Q: How does a nanobody grip a mostly helical patch of adenylate kinase from the Parcubacteria group, where greasy side chains lie among charges of both signs?

Target: MKQSKILNIFLLGLSGAGKGSQALLLKSKFSLELINTGDLLRAIAENKTVFGQKLSAALKKGHLAPNWLTNYLWLNKLLYIPLNKGVILEGSPRSLEQATLLTEVFNWLGRTNYRAIYLKVSEKEVTKRLLARRICTNCGKIVSLELNPTLKKCPYCGGKLKCRADDTPDAIKNRIAFFHKEVKPVISYFQKQKRLIEINGEGTMEEVHYRILASLKSIK

Starting nanobody: QVQLVESGGGLVQSGDSLRLSCTASGRFSGFIAVGWYRQAPGKRRELVADILNERYIDYADSVKGRFTISRDNTKDTVYLQMNSLKPEDTAVYYCNALSKQNLKSYWGKGTQVTVSS

The two are predicted to dock like this:
Amino acid sequence: MKQSKILNIFLLGLSGAGKGSQALLLKSKFSLELINTGDLLRAIAENKTVFGQKLSAALKKGHLAPNWLTNYLWLNKLLYIPLNKGVILEGSPRSLEQATLLTEVFNWLGRTNYRAIYLKVSEKEVTKRLLARRICTNCGKIVSLELNPTLKKCPYCGGKLKCRADDTPDAIKNRIAFFHKEVKPVISYFQKQKRLIEINGEGTMEEVHYRILASLKSIK
Amino acid sequence: QVQLVESGGGLVQSGDSLRLSCTASGRFSGFIAVGWYRQAPGKRRELVADILNERYIDYADSVKGRFTISRDNTKDTVYLQMNSLKPEDTAVYYCNALSKQNLKSYWGKGTQVTVSS
């Protein structure tokens, strides 16, 4: 059976590893369609339904959403993406169950040119980044307090800054623990298939992006 | 809002050269990547060449050795020198810039390049 050459990417790594920024850069570079399951889950969690409130409570503690919900969300998005358009997934897969379903679906669709990119950042650095992270309530831009710890207002629009609800020390600890329990097997899964690309995720956004691009070019 | 304006397209014969220019309304120093994409009739838009972080240049395999991308920060302009043009190079060529600040792509309106055999 003839295999597609269209690039598909699954971004893996700890929360705070820079996956979101790299997803946007790769989306632009390769004209990919981005599916961000974390954003989809957070949007559902904002609903005032019993379901939304239950999800919100779990996410605030740094717990994972159920596999069935996460799988539904990326599947629903994937169904409407033309096969001649590559896909980049961020926020999934987050468990071995999700990874096996994802590869089964991609292989069935003929989307066989896929790679998992693991952005490696130390737990100490991830924790530092997340504790310093703020979101502007007016324009929605993410701001880091690492270089400007006294900053009180958004430097872009003057709006108020707030912490993301799941960037508390306890929630960060829980997300790190779940990464080791649930995501590390996913990394091994793709490594055994020779589909894993490990990238040093420390340094500037531009340096990390270049490392990803160089690694993708070395794969013929 | 960032505006990108392309110029230099036209009708040429196979083997000819053209030089495309793209000028930004803002300073290019605020962009992580600038470059050129093209779209032929009935085909998807594809990368032709780009410059990442003012230093890393990438070319599509189909244009390597024939096309050269460069930028002039004093004029906030990116150029695409297209040599040894082929009918397969016929497309609308789009300037693209990716903002460092918000990671959004900005596109020009495009300029038509037509290469007759």

A: It has to cover the nonpolar surface while giving the charged groups suitable partners. The structures and outcomes here are all computational predictions, not experimental measurements. Numbering runs sequentially along each chain, not by an antibody scheme. Mutations are always in the nanobody, and each variant is built on and compared with the baseline, the best design so far.

Q: What does Lys100→Arg do in CDR3?

A: The modelled interface improves, and this becomes the baseline. Both residues form a salt bridge with target Glu206, but arginine's broad guanidinium group may meet the carboxylate more favorably. Nanobody Leu52 loses contact with target Tyr210.

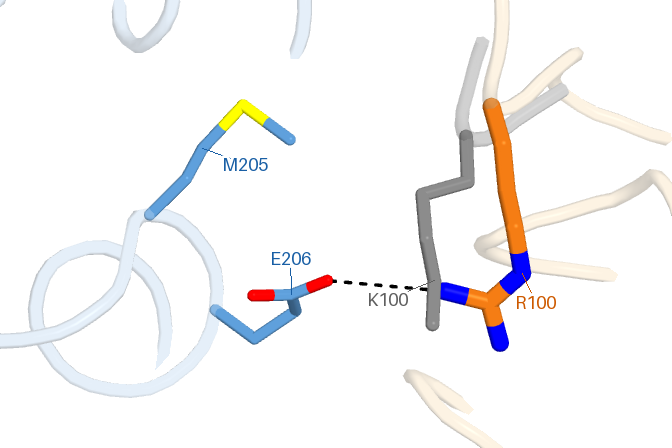
Lys100→Arg near target Met205 and Glu206, with the old side chain gray, the new one orange and target residues blue. The close-ups each come from a single predicted structure, whose polar contacts are dashed; the text follows the consensus of the predictions, so the two can differ.

Q: And Leu98→Ile/Asn102→Thr, in the same loop?

A: The pair scores above the baseline and is carried forward. Ile98 covers target Leu25 and Ser28 as leucine does, while position 102 stays peripheral. Nanobody Leu52 regains Tyr210 and Asn53 gains a hydrogen bond to target Glu206, though Ile32 loses Leu25 and Ser105 loses its bond to Ser28. The fit seems to shift subtly, and neither mutation can be credited alone.

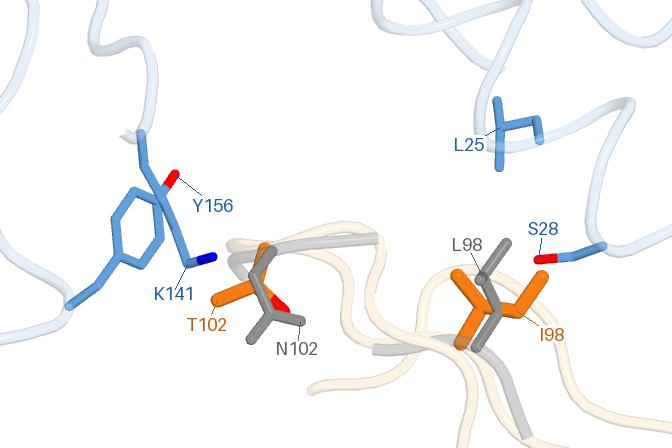
Leu98→Ile/Asn102→Thr with target Leu25, Ser28, Lys141 and Tyr156.

Q: What about Leu52→Ser/Leu103→Val?

A: It ranks far lower, with no reliable placement on the target. In the baseline, Leu52 of CDR2 rests against target Glu206, His209 and Tyr210, and Leu103 of CDR3 against Ser21, Leu24, Leu25 and Met205. Shortening both probably sacrifices nonpolar contact on two helices.

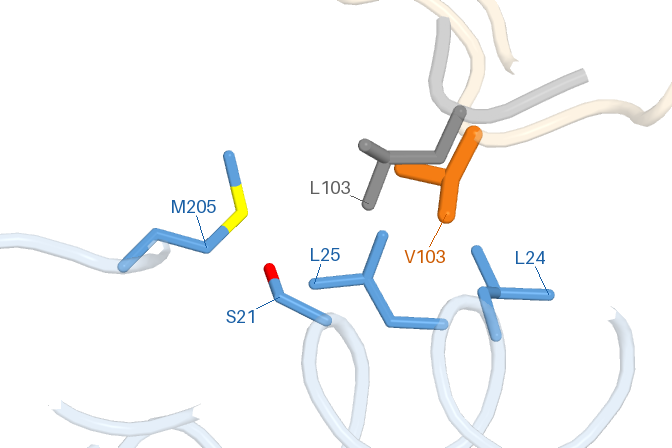
Leu103→Val, overlaid on the earlier design's pose, with target Ser21, Leu24, Leu25 and Met205.

Q: How does Leu52→Gln/Tyr56→Ile fare in CDR2?

A: The modelled interface deteriorates sharply, and the binding position becomes uncertain. Both original residues touch target Tyr210, which a polar amide and a shorter, nonaromatic side chain may cover poorly.

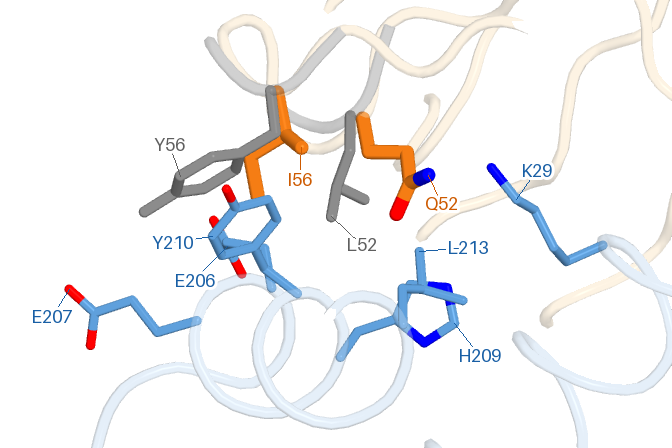
Leu52→Gln/Tyr56→Ile, overlaid on the earlier design's pose, near target Glu206, His209 and Tyr210.

Q: What happens with Asn53→Gly/Ser105→Glu?

A: The modelled interaction gets stronger, making this the new baseline. In CDR2, Gly53 gives up asparagine's hydrogen bond to target Glu206. In CDR3, Glu105 lies against target Ser28, which serine only grazes. Nanobody Ile32 recovers target Leu25, while Tyr37 loses a hydrogen bond to the backbone of target Lys29 and Asp50 keeps only its salt bridge there. Glycine's flexibility or glutamate's reach could outweigh those losses.

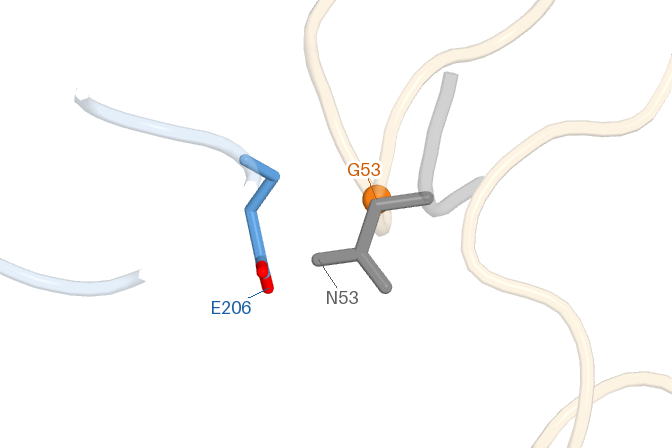
Asn53→Gly beside target Glu206.

Q: And Leu52→Val/Leu103→Ile?

A: This is expected to hurt badly. Val52 no longer reaches target Tyr210 and Ile103 loses Leu25, although nanobody Glu105 gains a hydrogen bond to Ser28. Both replacements are hydrophobic but branch closer to the backbone, which suggests that shape matters here.

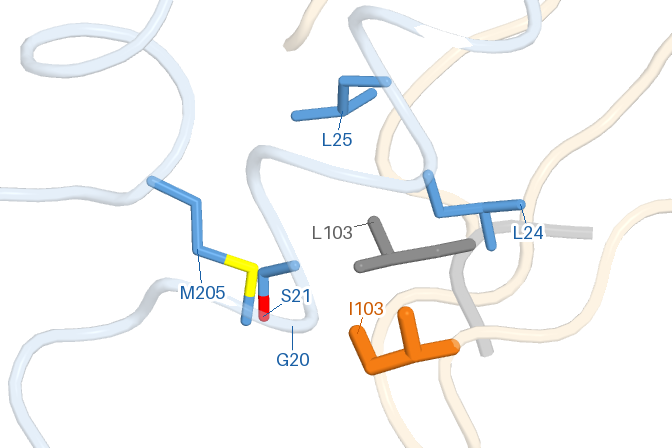
Leu103→Ile among target Ser21, Leu24, Leu25 and Met205.

Q: What does Gln101→Ala do in CDR3?

A: The ranking holds about level, so the baseline stays. Neither side chain touches the target consistently, leaving little to lose.

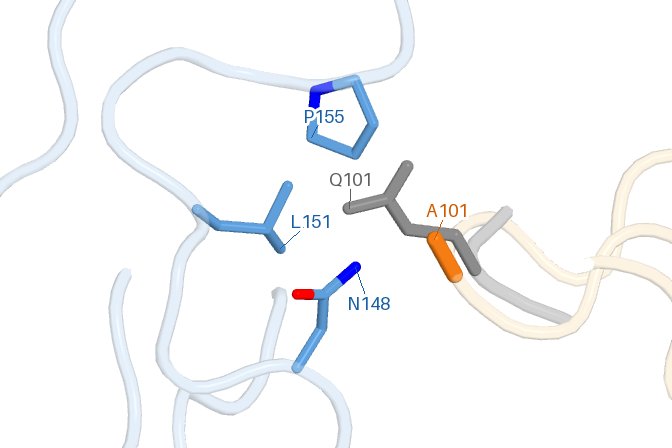
Gln101→Ala with target Asn148, Leu151 and Pro155.

Q: And Glu105→Gln?

A: It scores about the same and is not kept. Glutamine meets target Ser28 as glutamate does, so the negative charge seems unnecessary.

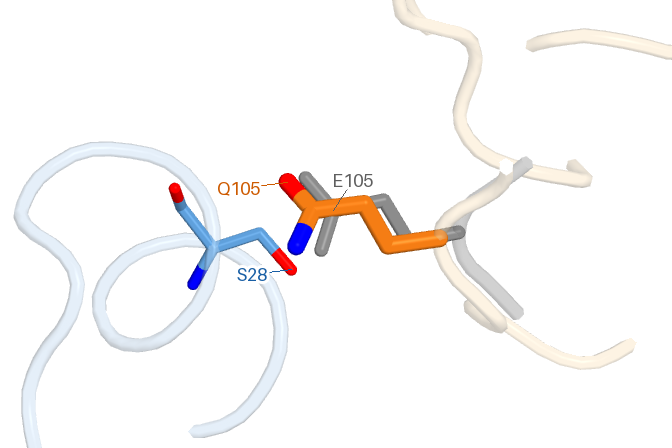
Glu105→Gln beside target Ser28.

Q: What comes of Leu52→Trp/Asp58→Tyr?

A: The variant scores far below the baseline and has no dependable docked arrangement. Tyrosine cannot supply the salt bridges that Asp58 of CDR2 makes with target Lys29 and Lys217, and tryptophan may be too bulky for leucine's place. Either could be responsible.

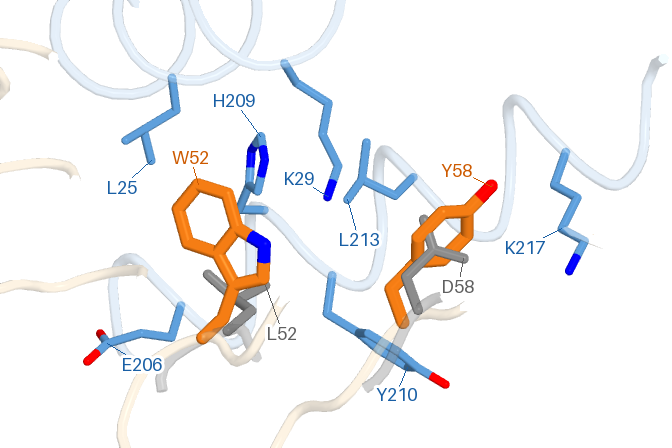
Leu52→Trp/Asp58→Tyr near target Lys29, His209, Tyr210 and Lys217.

Q: What about Gly30→Asn in CDR1?

A: The modelled interface is essentially unchanged, and glycine stays. Neither residue has a lasting contact with the target.

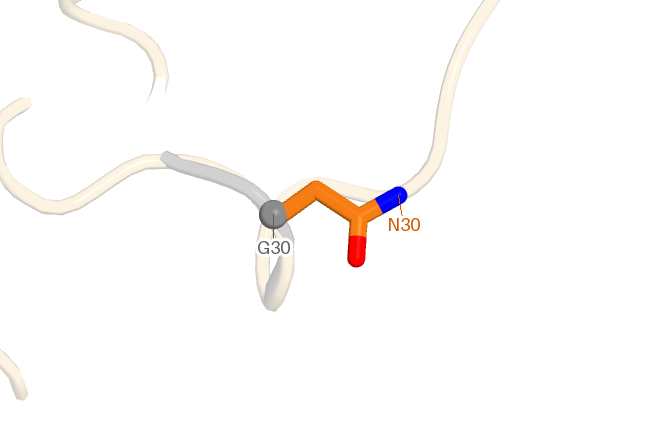
Gly30→Asn, with no target residue close enough to draw.

Q: And Asp50→Tyr/Leu52→Thr?

A: The modelled interaction gets much weaker. Tyr50 in CDR2 touches target Lys29, His209 and Leu213 and hydrogen-bonds to His209, and further hydrogen bonds appear at target Ser28 and Lys29. But aspartate's salt bridge to Lys29 is gone, and Thr52 keeps His209 while losing Glu206 and Tyr210. The new contacts apparently cannot repay those losses.

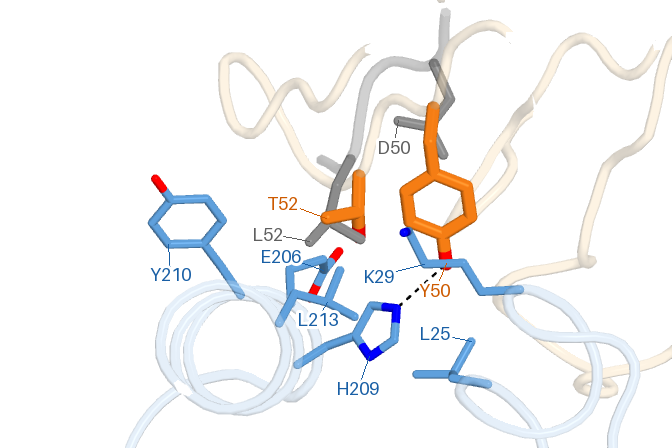
Asp50→Tyr/Leu52→Thr near target Lys29, Glu206, His209, Tyr210 and Leu213.

Q: How does Gln101→Ala/Lys104→Glu compare?

A: It ranks about even and is left behind. Position 101 still has no steady partner. Glu104 in CDR3 forms a salt bridge with target Lys141, where the original lysine has no regular contact. This peripheral pairing may be too exposed to water to add much.

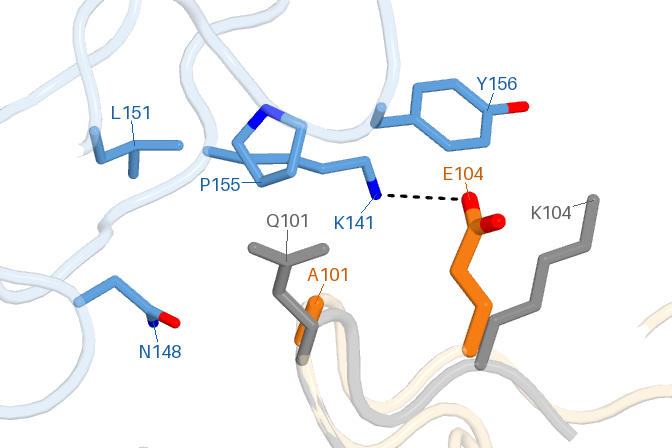
Gln101→Ala/Lys104→Glu near target Lys141, Pro155 and Tyr156.

Q: And Arg55→Lys/Glu105→Gln?

A: No real change is predicted, so the baseline stands. Arg55 in CDR2 only brushes target Glu207, and lysine drops that faint contact. Gln105 again rests on target Ser28.

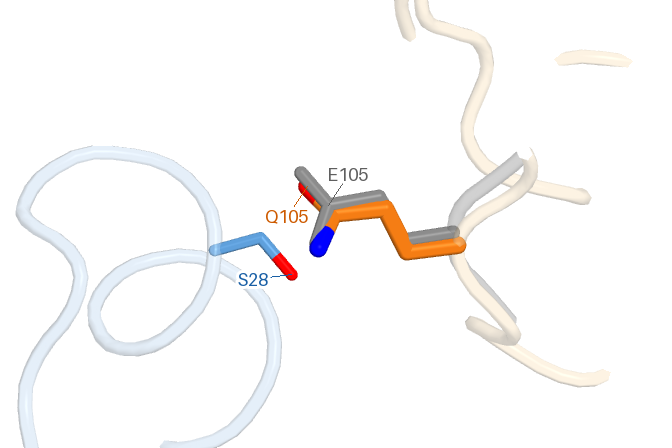
Glu105→Gln next to target Ser28.

Q: What does Leu52→Tyr/Arg100→Tyr do?

A: The modelled interface deteriorates greatly, and the nanobody cannot be placed with confidence. Tyr100 lacks the charge for arginine's salt bridge to target Glu206, while a ring at 52 may crowd target His209 and Tyr210.

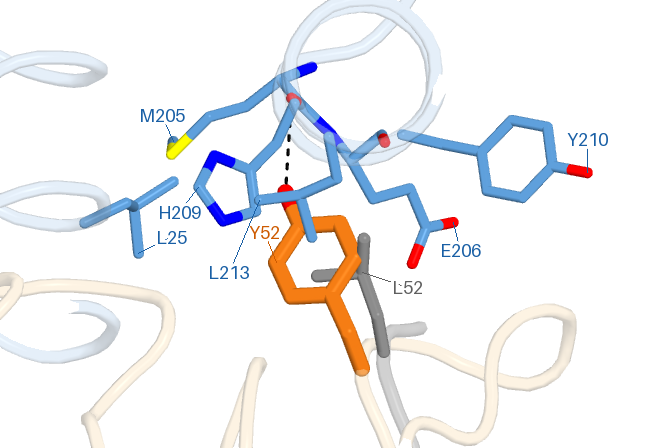
Leu52→Tyr near target Glu206, His209 and Tyr210.

Q: What about Tyr56→Phe/Arg100→Gly?

A: It ranks much lower. Phe56 still lies against target Tyr210, but Gly100 loses the salt bridge to Glu206 and merely skims Met205. Nanobody Glu105 gains a hydrogen bond to Ser28. The missing bridge is a plausible cause, though tyrosine's hydroxyl may matter too.

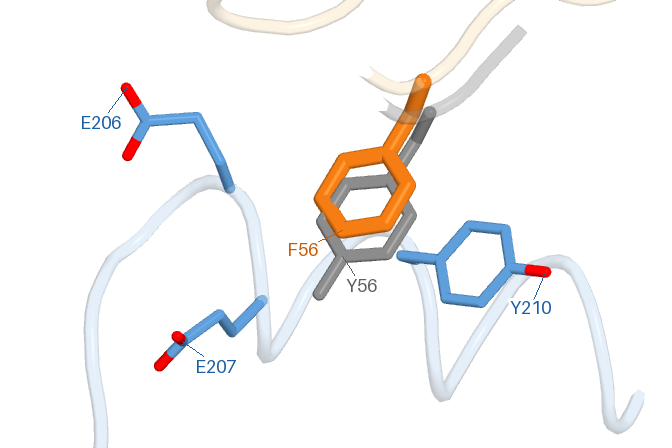
Tyr56→Phe with target Glu206, Glu207 and Tyr210.

Q: And Tyr56→Leu/Arg100→Lys?

A: This scores well below the baseline, a large drop. Leu56 still touches target Tyr210 and Lys100 still pairs with Glu206. Nanobody Leu52 loses Glu206 and Leu103 loses Leu25, while Asp50 and Glu105 gain contacts with target Lys29 and Ser28, respectively. Lysine already ranks below arginine in the first comparison, and losing the ring may add to that, but the contacts do not fully explain so large a fall.

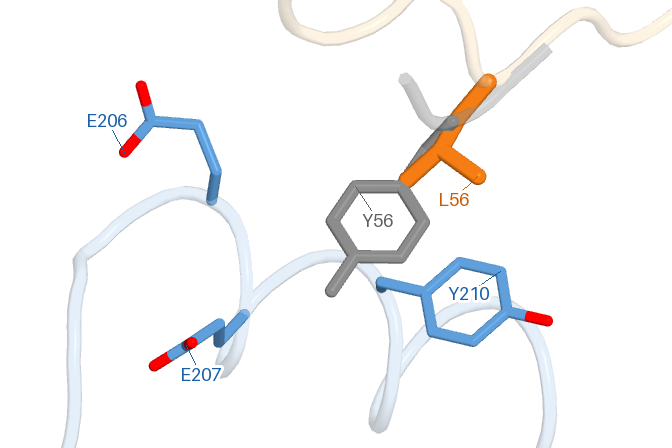
Tyr56→Leu with target Glu206, Glu207 and Tyr210.

Q: Which design comes out best?

A: The one carrying Asn53→Gly/Leu98→Ile/Lys100→Arg/Asn102→Thr/Ser105→Glu. It ranks far higher than the start, and its interface is predicted with confidence.

Final nanobody: QVQLVESGGGLVQSGDSLRLSCTASGRFSGFIAVGWYRQAPGKRRELVADILGERYIDYADSVKGRFTISRDNTKDTVYLQMNSLKPEDTAVYYCNAISRQTLKEYWGKGTQVTVSS

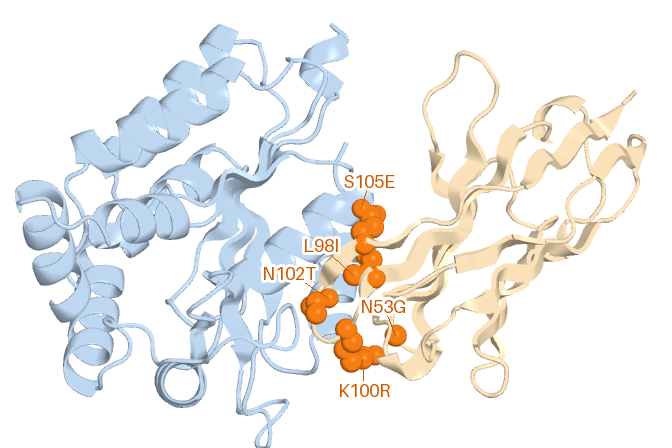
The final complex, with the target pale blue, the nanobody pale orange and side chains that differ from the start as orange spheres.

Q: So what does this target want from a binder?

A: The predictions favor closely fitted nonpolar side chains flanked by complementary charges. Nanobody Ile32, Ile98 and Leu103 cover target Leu25, with Leu103 also reaching Leu24 and Met205. Leu52 sits against target His209 and Tyr210, and Tyr56 adds a ring beside Tyr210. Arginine is preferred to lysine at 100, opposite target Glu206, while Asp50 pairs with target Lys29 and Asp58 with both Lys29 and Lys217. At 105, glutamate or glutamine serves against target Ser28.

The predictions argue against replacing Leu52, whether with smaller, polar or aromatic residues, and against changing Leu103 or Tyr56 or removing the charges at 50, 58 and 100. All of that evidence comes from paired mutations, so individual costs remain uncertain. The substitutions at 30, 55, 101 and 104 make little difference, and an extra hydrogen bond or outlying salt bridge does not by itself promise a better modelled interface.